# Designing a minibinder against a PA2169 family protein

Our target was a PA2169 family four-helix-bundle protein from Sphingomonadaceae, or possibly one domain of it.

Target sequence: MNDKHDISVLNGLITTTLDSMKGFEDAAEDAKSTRFAALFADFARDRGQVVSSMQAEVRALGGKPQDSASFLGAAHRSFMDLKQAFTGKNDKAIIEEVERGEDHIKAKFEIALKDTDLAPATRSIIRDAFTSVKAGHDQRALSSTAWSEKAHFRRGG

Starting binder: SRPMRIAVKAAEIFGNILASYHPGYADQVNAAIDMAREGLRRGDKKIIVDAMDRLDDLYWEAL

Structure prediction before any mutation:
Amino acid sequence: MNDKHDISVLNGLITTTLDSMKGFEDAAEDAKSTRFAALFADFARDRGQVVSSMQAEVRALGGKPQDSASFLGAAHRSFMDLKQAFTGKNDKAIIEEVERGEDHIKAKFEIALKDTDLAPATRSIIRDAFTSVKAGHDQRALSSTAWSEKAHFRRGG
Amino acid sequence: SRPMRIAVKAAEIFGNILASYHPGYADQVNAAIDMAREGLRRGDKKIIVDAMDRLDDLYWEAL
């Protein structure tokens, strides 16, 4: 049993998921469509629930749960805010930025699930978190496709 | 222009932070910063945006 390893893996995922949560909060504030703003706010809330479940497992293992997003992630969010202000904010660009980030976060969970050194309880918590991340990713992709079809209305007829 | 200078400064600050966290990306990050500076020198907003997009891609690749 290697509680330190499991704590380290969980805390890495917590940091990444907090960065995702903050990204969705920012996207919700910046979106012009009330439908997309509400969707992004729902994803931020779901990410908060995922963070809480992993933090509880870190505590159960006797560790100190990560409770803040990374400095690099915060710098990236500030940079992206300036980029969007420079280029003019629009919902298509916000959705594309969110999709790019969520693909990377999904990949981090996939790597963690391949870690054979995790205790079964830790793996189960990470798998449940991945299911939530994957479901939100797939639903956001469907909404992005619908948005894109509206934007290509004249082309698609 | 002032918006272009602000954008290029943002690219420099973020790029330097990114390279400090991920030194293996420093050459690619510095190339993107140089592209942003070239856009400013030419007064070409598209070049600056392309440089900022490149830094965003490098951030995600480095994670």

Every structure and effect described here comes from a prediction model, and real binding may differ.

## Variant 1

We began with the binder replacements Phe14Lys, Asp53Leu and Leu55Lys, which were expected to hurt badly. The model could not place this variant reliably. In the starting design, Phe14 in the first helix and Leu55 in the third both rested on the target's Phe79, while Asp53 formed a salt bridge with its Lys83. Putting charges against an aromatic ring was probably costly, so the starting design remained the current lead.

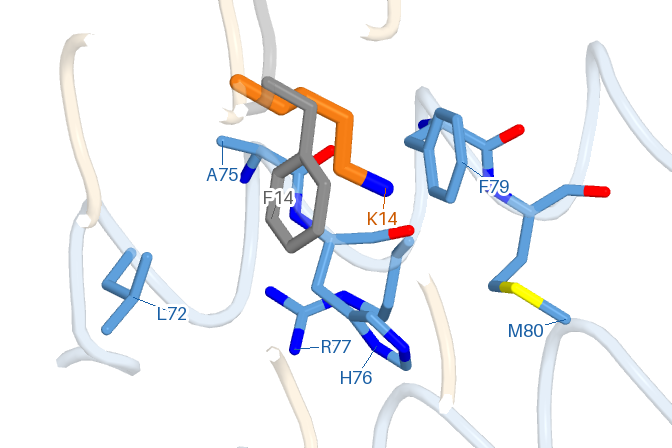
Phe14Lys laid onto the earlier pose near target Ala75, His76 and Phe79, with the old side chain gray, the new one orange and target residues blue. Throughout, dashed lines are the polar contacts of just the one model drawn; some don't hold up in repeat predictions, and the text doesn't count them.

## Variant 2

Ala7Lys, Val49Arg and Met52Glu together were predicted to be harmless, but no improvement, and were not kept. Lys7 traded contact with target Phe86 for hydrogen bonds to the nearby backbone. Arg49 left the target's Phe86 and Thr87 to pair with its Glu97, though close to the like-charged Lys83. Glu52 still lay against target Phe79 and Lys83, as methionine had. New polar contacts may have offset the lost packing.

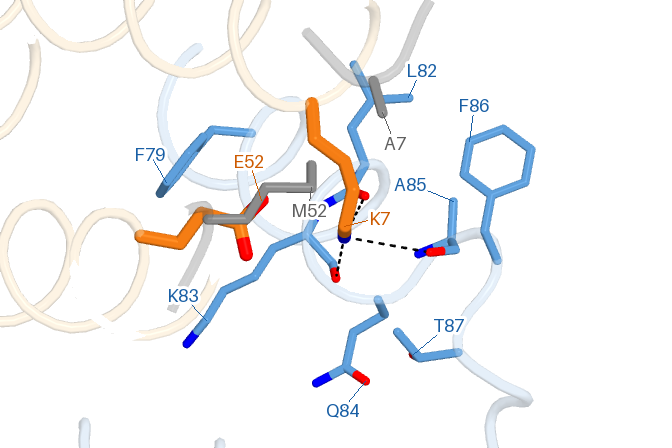
Ala7Lys and Met52Glu beside target Phe79, Leu82, Lys83 and Phe86.

## Variant 3

With Phe14Trp, Ile48Leu and Glu61His, the binder was far more likely to bind, by the model. The larger Trp14 kept the target's Ala75, His76 and Phe79 and also reached Leu72, which binder Leu18 released. Leu48 stayed on target Phe86, and position 61 made no steady contact before or after.

Notice also what happened near the binder's end: Trp60 gained packing and a hydrogen bond with target Glu97, and Leu63 settled on target His104. We could not credit any one replacement, and the whole set became the current lead.

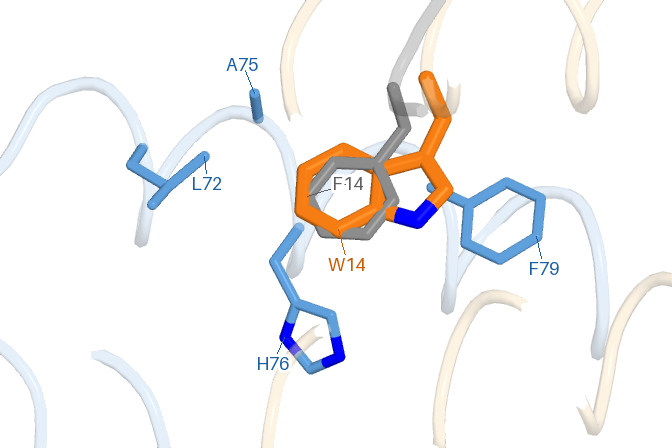
Phe14Trp beside target Leu72, Ala75, His76 and Phe79.

## Variant 4

Next came Tyr21Phe, Asp53Ser and Asp56Ile, a combination predicted to be harmful. Phe21 preserved the packing on target Phe71 and Leu72. Ile56 found new nonpolar contacts but gave up the salt bridge to target Arg100, and Ser53 offered target Lys83 only a hydrogen bond. These positive residues may prefer acidic partners, although Trp14 also slipped off target Leu72 and His76. We kept the current lead.

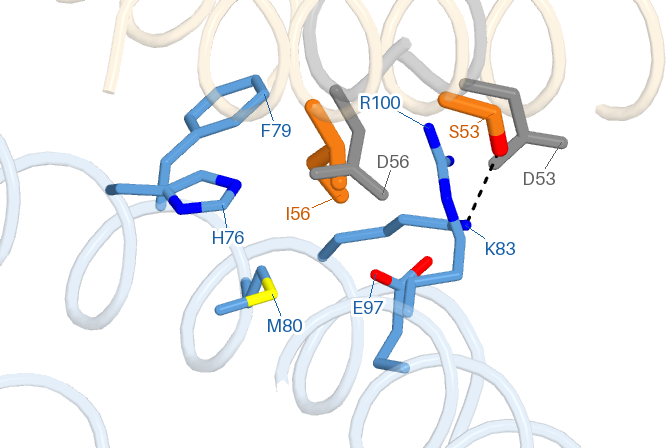
Asp56Ile and Asp53Ser with target His76, Met80, Lys83 and Arg100.

## Variant 5

Ala10Leu, Asp53Asn and Asp57Gln were expected to make little difference, and were not adopted. Leu10 touched target Leu82, just as alanine had. Asn53 exchanged the salt bridge with target Lys83 for a hydrogen bond, and Gln57 let go of target Arg100. So those particular salt bridges looked dispensable, at least with Asp56 still in place.

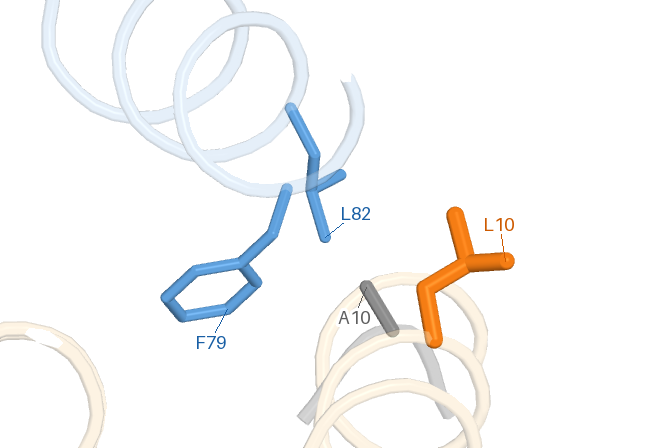
Ala10Leu near target Phe79 and Leu82.

## Variant 6

The model expected Ile17Ser, Tyr21Phe, Met52Ile and Asp53Glu to hurt, so the current lead stood. Ile17 had packed against target Phe71 and Ala75, whereas the small, polar serine only grazed that patch, a plausible source of the loss. Glu53 kept its charge but scarcely reached target Lys83. Phe21 and Ile52 retained their predecessors' partners.

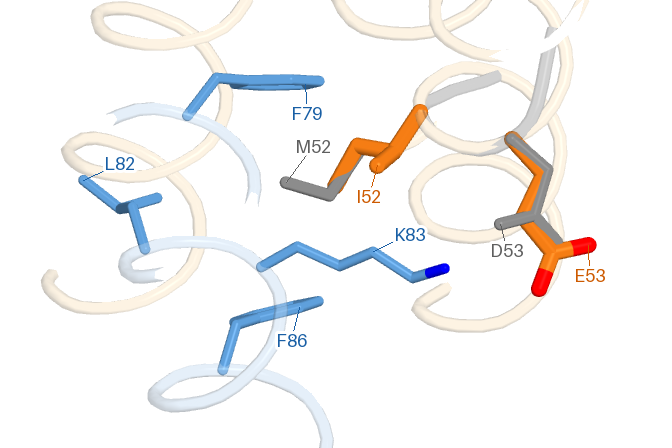
Met52Ile and Asp53Glu near target Phe79, Lys83 and Phe86.

## Variant 7

Trp14Phe, Tyr21His, Leu58Ile and Trp60Glu were predicted to be very harmful, and were dropped. Look at position 60. The tryptophan had spread across the target's His76, Glu97, Arg100, Gly101 and His104, and glutamate hardly touched that surface. This was probably the main cost, though His21 also lost target Phe71. Phe14 handed target Leu72 back to Leu18, and position 58 stayed out of the interface.

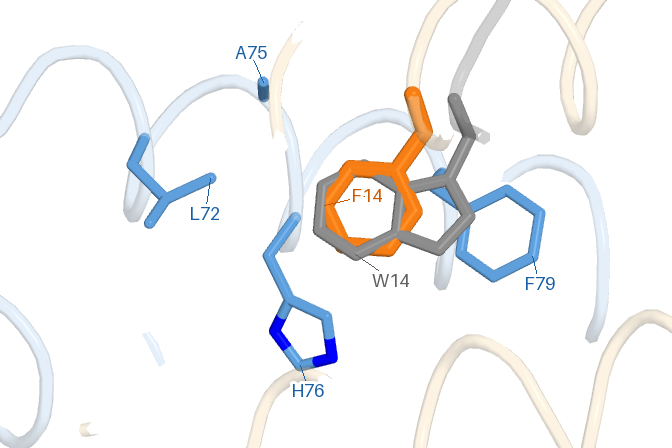
Trp14Phe with target Leu72, Ala75, His76 and Phe79.

## Variant 8

A binder carrying Trp14Ser, Tyr21Trp and Asp53Trp was less likely to bind, by the model, and did not replace the current lead. Of the target patch that Trp14 had covered, serine touched only Phe79. Trp21 held target Phe71 and Leu72, and Trp53 lay across target Lys83, Glu97 and Arg100. Bulk added there apparently did not make up for the missing ring at 14 and the contacts lost by Trp60 and Leu63.

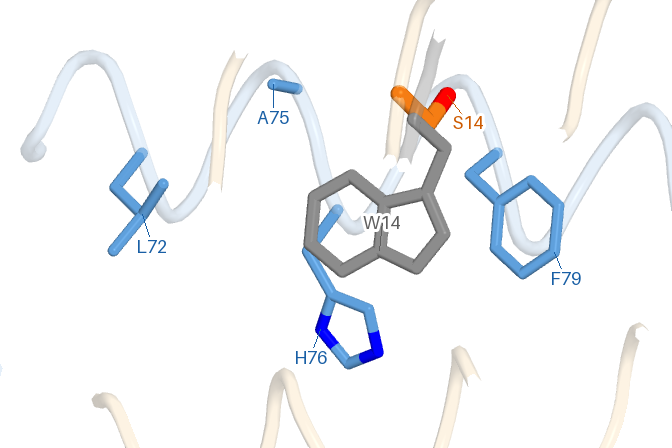
Trp14Ser facing target Leu72, Ala75, His76 and Phe79.

## Variant 9

Met4Ala, Ala11Ser, Trp14Phe and Leu48Ile were expected to help, and this variant became the current lead. Ala4 and Ile48 both stayed on target Phe86, and position 11 still just brushed target Phe79. Phe14 covered target Ala75, His76 and Phe79, while Leu18 regained Leu72.

Such small contact changes did not explain the gain. But positions 14 and 48 had now returned to their starting residues, so neither Trp14 nor Leu48 was needed for a good prediction. His61 stayed, as did the added contacts of Trp60 and Leu63.

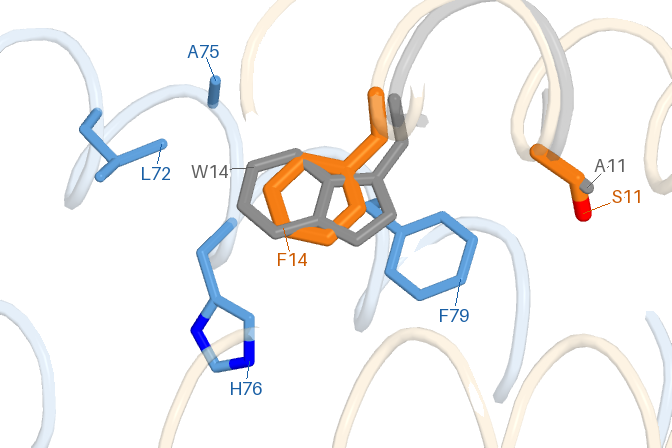
Trp14Phe and Ala11Ser beside target Leu72, Ala75, His76 and Phe79.

## Variant 10

Lys45Arg, Asp53Ser, Leu55Ala and Tyr59Leu were expected to hurt severely, and we set them aside. Arg45 kept lysine's hold on target Phe86, but Ser53 nearly lost target Lys83. Ala55 offered target Phe79 a smaller side chain, and Leu59 shifted from target Leu72 toward Phe79, keeping His76. With Leu18 also leaving Leu72 and Phe14 leaving His76, the central packing seemed to have loosened.

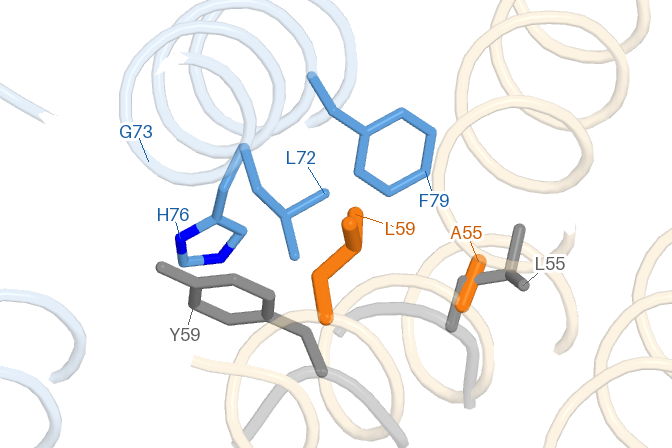
Tyr59Leu and Leu55Ala near target Leu72, His76 and Phe79.

## Variant 11

Phe14Leu, Tyr59Asn and Leu63Ala left the binder much less likely to bind, by the model. Leu14 touched the same target residues as phenylalanine, though without a flat ring. Asn59 hydrogen-bonded to target His76 but abandoned Leu72, and Ala63, in the terminal loop, traded packing on target His104 for a backbone hydrogen bond to Lys108. The new bonds probably could not repay the lost nonpolar surface. The current lead stayed.

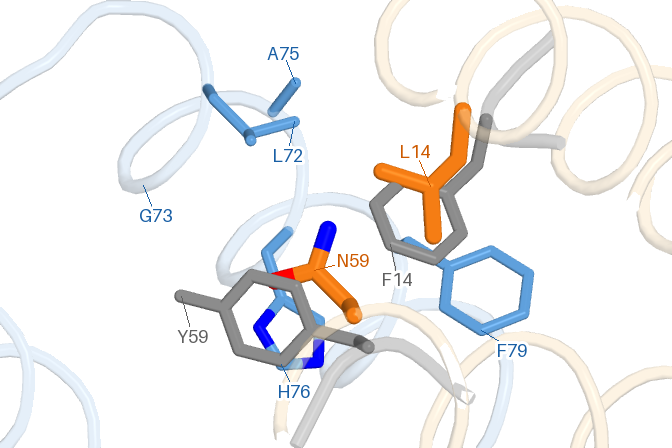
Phe14Leu and Tyr59Asn with target Leu72, Ala75, His76 and Phe79.

## Variant 12

Pro3Val, Tyr21Val, Asp53Lys and Trp60Thr were predicted to do great harm, and were discarded. No dependable complex emerged, so we could reason only from the old contacts. Pro3 had touched target Phe86. The rings at 21 and 60, which had covered the patches around target Phe71 and His104, were gone, and Lys53 would have faced the like-charged target Lys83.

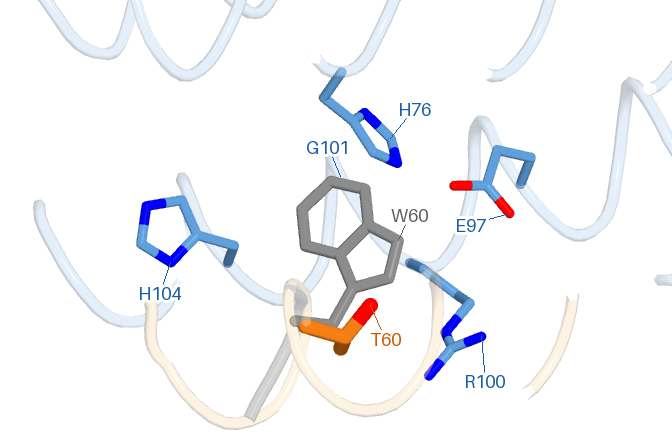
Trp60Thr laid onto the earlier pose near target His76, Glu97, Arg100 and His104.

## Variant 13

For Ala4Met, Lys45Phe and Leu63Phe, the prediction was harmful, leaving the current lead in place. Met4 still touched target Phe86, and Phe63 still touched target His104. Phe45 packed on target Phe86 and Thr87, but its side chain could not donate the hydrogen bond that lysine had made to the Phe86 backbone. That loss may have contributed.

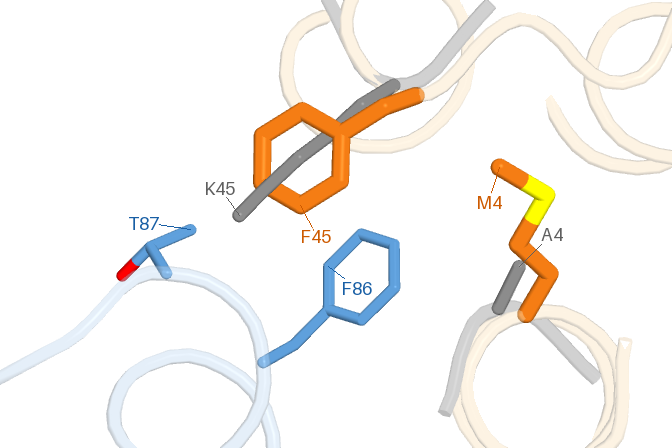
Lys45Phe and Ala4Met beside target Phe86 and Thr87.

## Variant 14

Leu18Pro, Lys45Glu and Asp53Gln were expected to hurt greatly, and were not carried forward. Pro18 lost target Leu72, and a proline here would likely distort the first helix. Glu45 lost the backbone hydrogen bond to target Phe86, while Gln53 kept a neutral link to target Lys83. The whole binder shifted, pulling Ala4 and Ala7 off target Phe86 and Phe14 off Ala75.

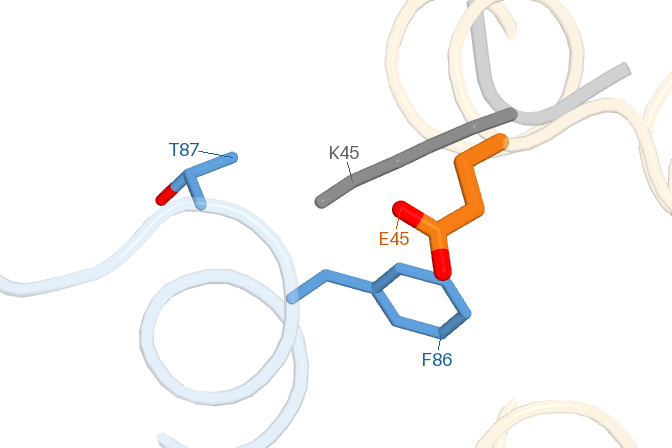
Lys45Glu next to target Phe86 and Thr87.

## Variant 15

The model treated Ala7Ser, Leu18Phe and Val49Ala as harmless, with no gain to justify changing the current lead. Ser7 remained on target Phe86, but Phe18 only skimmed target Leu72, and Ala49 largely withdrew from target Phe86 and Thr87. Tight packing at 18 and 49 therefore seemed optional, perhaps because Ile6 picked up contact with target Leu82.

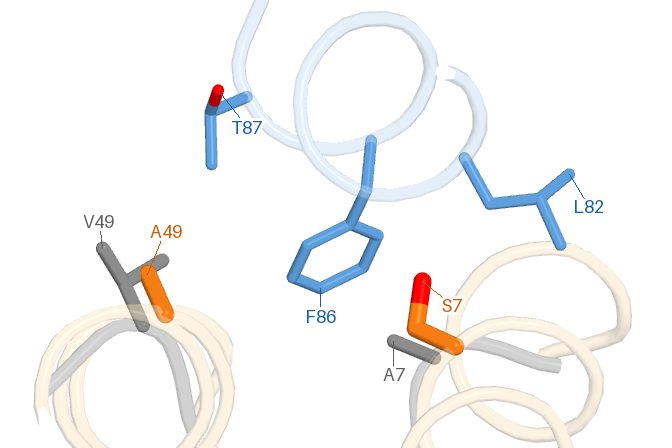
Val49Ala and Ala7Ser near target Leu82, Phe86 and Thr87.

## Variant 16

Ile6Pro, Phe14Tyr, Val49Glu and Tyr59Glu made binding far less likely, by the model, which settled on no trustworthy arrangement. Ile6 had hardly met the target, but proline could have disrupted its helix. Tyr14 brought a hydroxyl toward the target's Phe79 patch, and the glutamates put charge where side chains had packed on target Phe86 and Leu72. Any of these might have mattered, and none was kept.

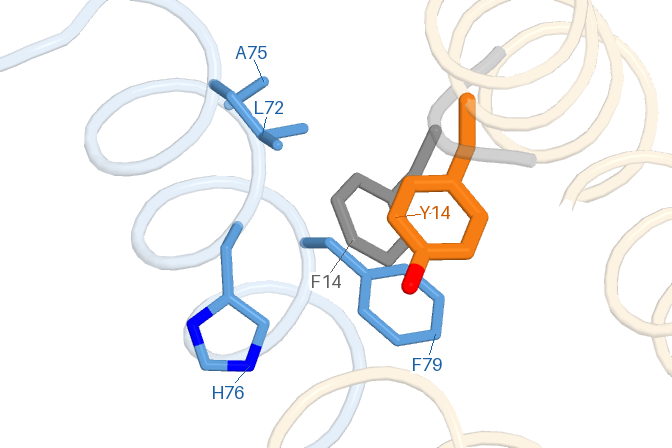
Phe14Tyr laid onto the earlier pose with target Leu72, Ala75, His76 and Phe79.

## Variant 17

Phe14Leu, Trp60Arg and Leu63Ile were predicted to be strongly harmful, so the current lead held. Leu14 and Ile63 kept their target partners. Arg60 made a salt bridge with target Glu97, but sat close to the positive Arg100 and lost His76, Gly101 and His104. A charge pair seemed a poor substitute for tryptophan's broad face, although the ring at 14 was missing too.

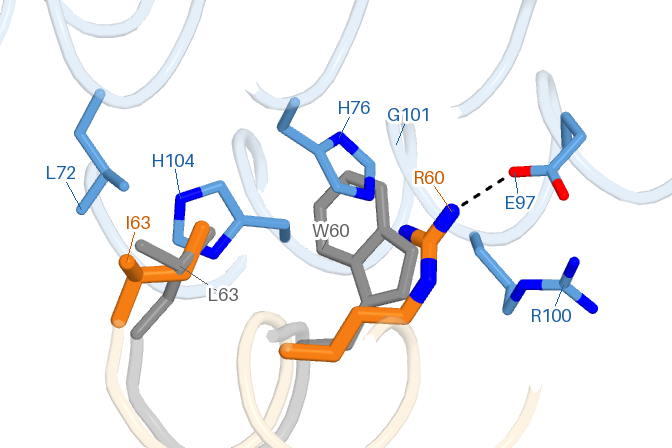
Trp60Arg and Leu63Ile with target His76, Glu97, Arg100 and His104.

## Variant 18

Lys45Tyr, Met52Tyr, Tyr59Thr and Trp60Gln were expected to hurt badly and were rejected. The model found no convincing way to seat this binder. The replacements removed Lys45, which had bonded to the target's Phe86 backbone, and put a bulky ring where Met52 had met target Phe79 and Lys83. They also took away both rings beside target His76, plausibly the larger loss.

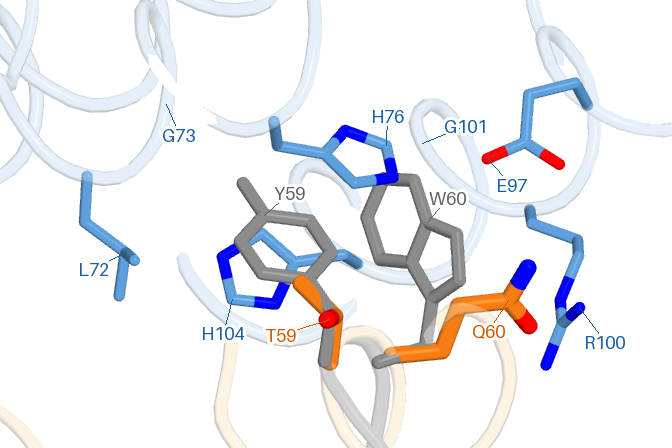
Trp60Gln and Tyr59Thr laid onto the earlier pose near target Leu72, His76, Arg100 and His104.

## What this target wants from a binder

The best design overall was variant 9. It differed from the start only by Met4Ala, Ala11Ser and Glu61His, yet it was far more likely to bind, by the model, and its interface was predicted with confidence.

Final binder: SRPARIAVKASEIFGNILASYHPGYADQVNAAIDMAREGLRRGDKKIIVDAMDRLDDLYWHAL

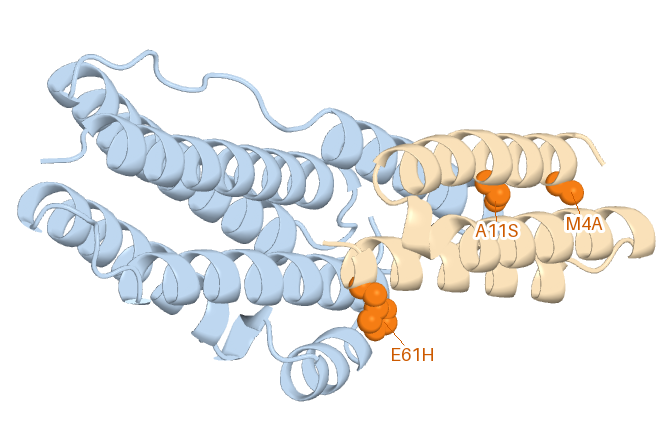
The final complex, with the target pale blue, the binder pale orange and side chains that differ from the start as orange spheres.

Replacements always came in groups, so these lessons are inferences. Above all, the predictions favored aromatic side chains on the binder: phenylalanine or tryptophan at 14 against the target's Ala75, His76 and Phe79, tyrosine at 59 against its Leu72 and His76, and tryptophan at 60 across its His76, Glu97, Arg100, Gly101 and His104. Every variant that replaced Tyr59 or Trp60 fared far worse.

Around these, the predictions favored Ile17 and Tyr21 on target Phe71, Leu55 on target Phe79 and Leu63 on target His104. They also favored Lys45 hydrogen-bonding to the target's Phe86 backbone, and Asp56 pairing with its His76 and Arg100. Binder positions 7, 10, 49, 52 and 57 tolerated some change, and 53 accepted asparagine.

What the predictions disfavored was trading the central rings for smaller or charged side chains, even when a new hydrogen bond or salt bridge appeared, and putting proline within the first helix.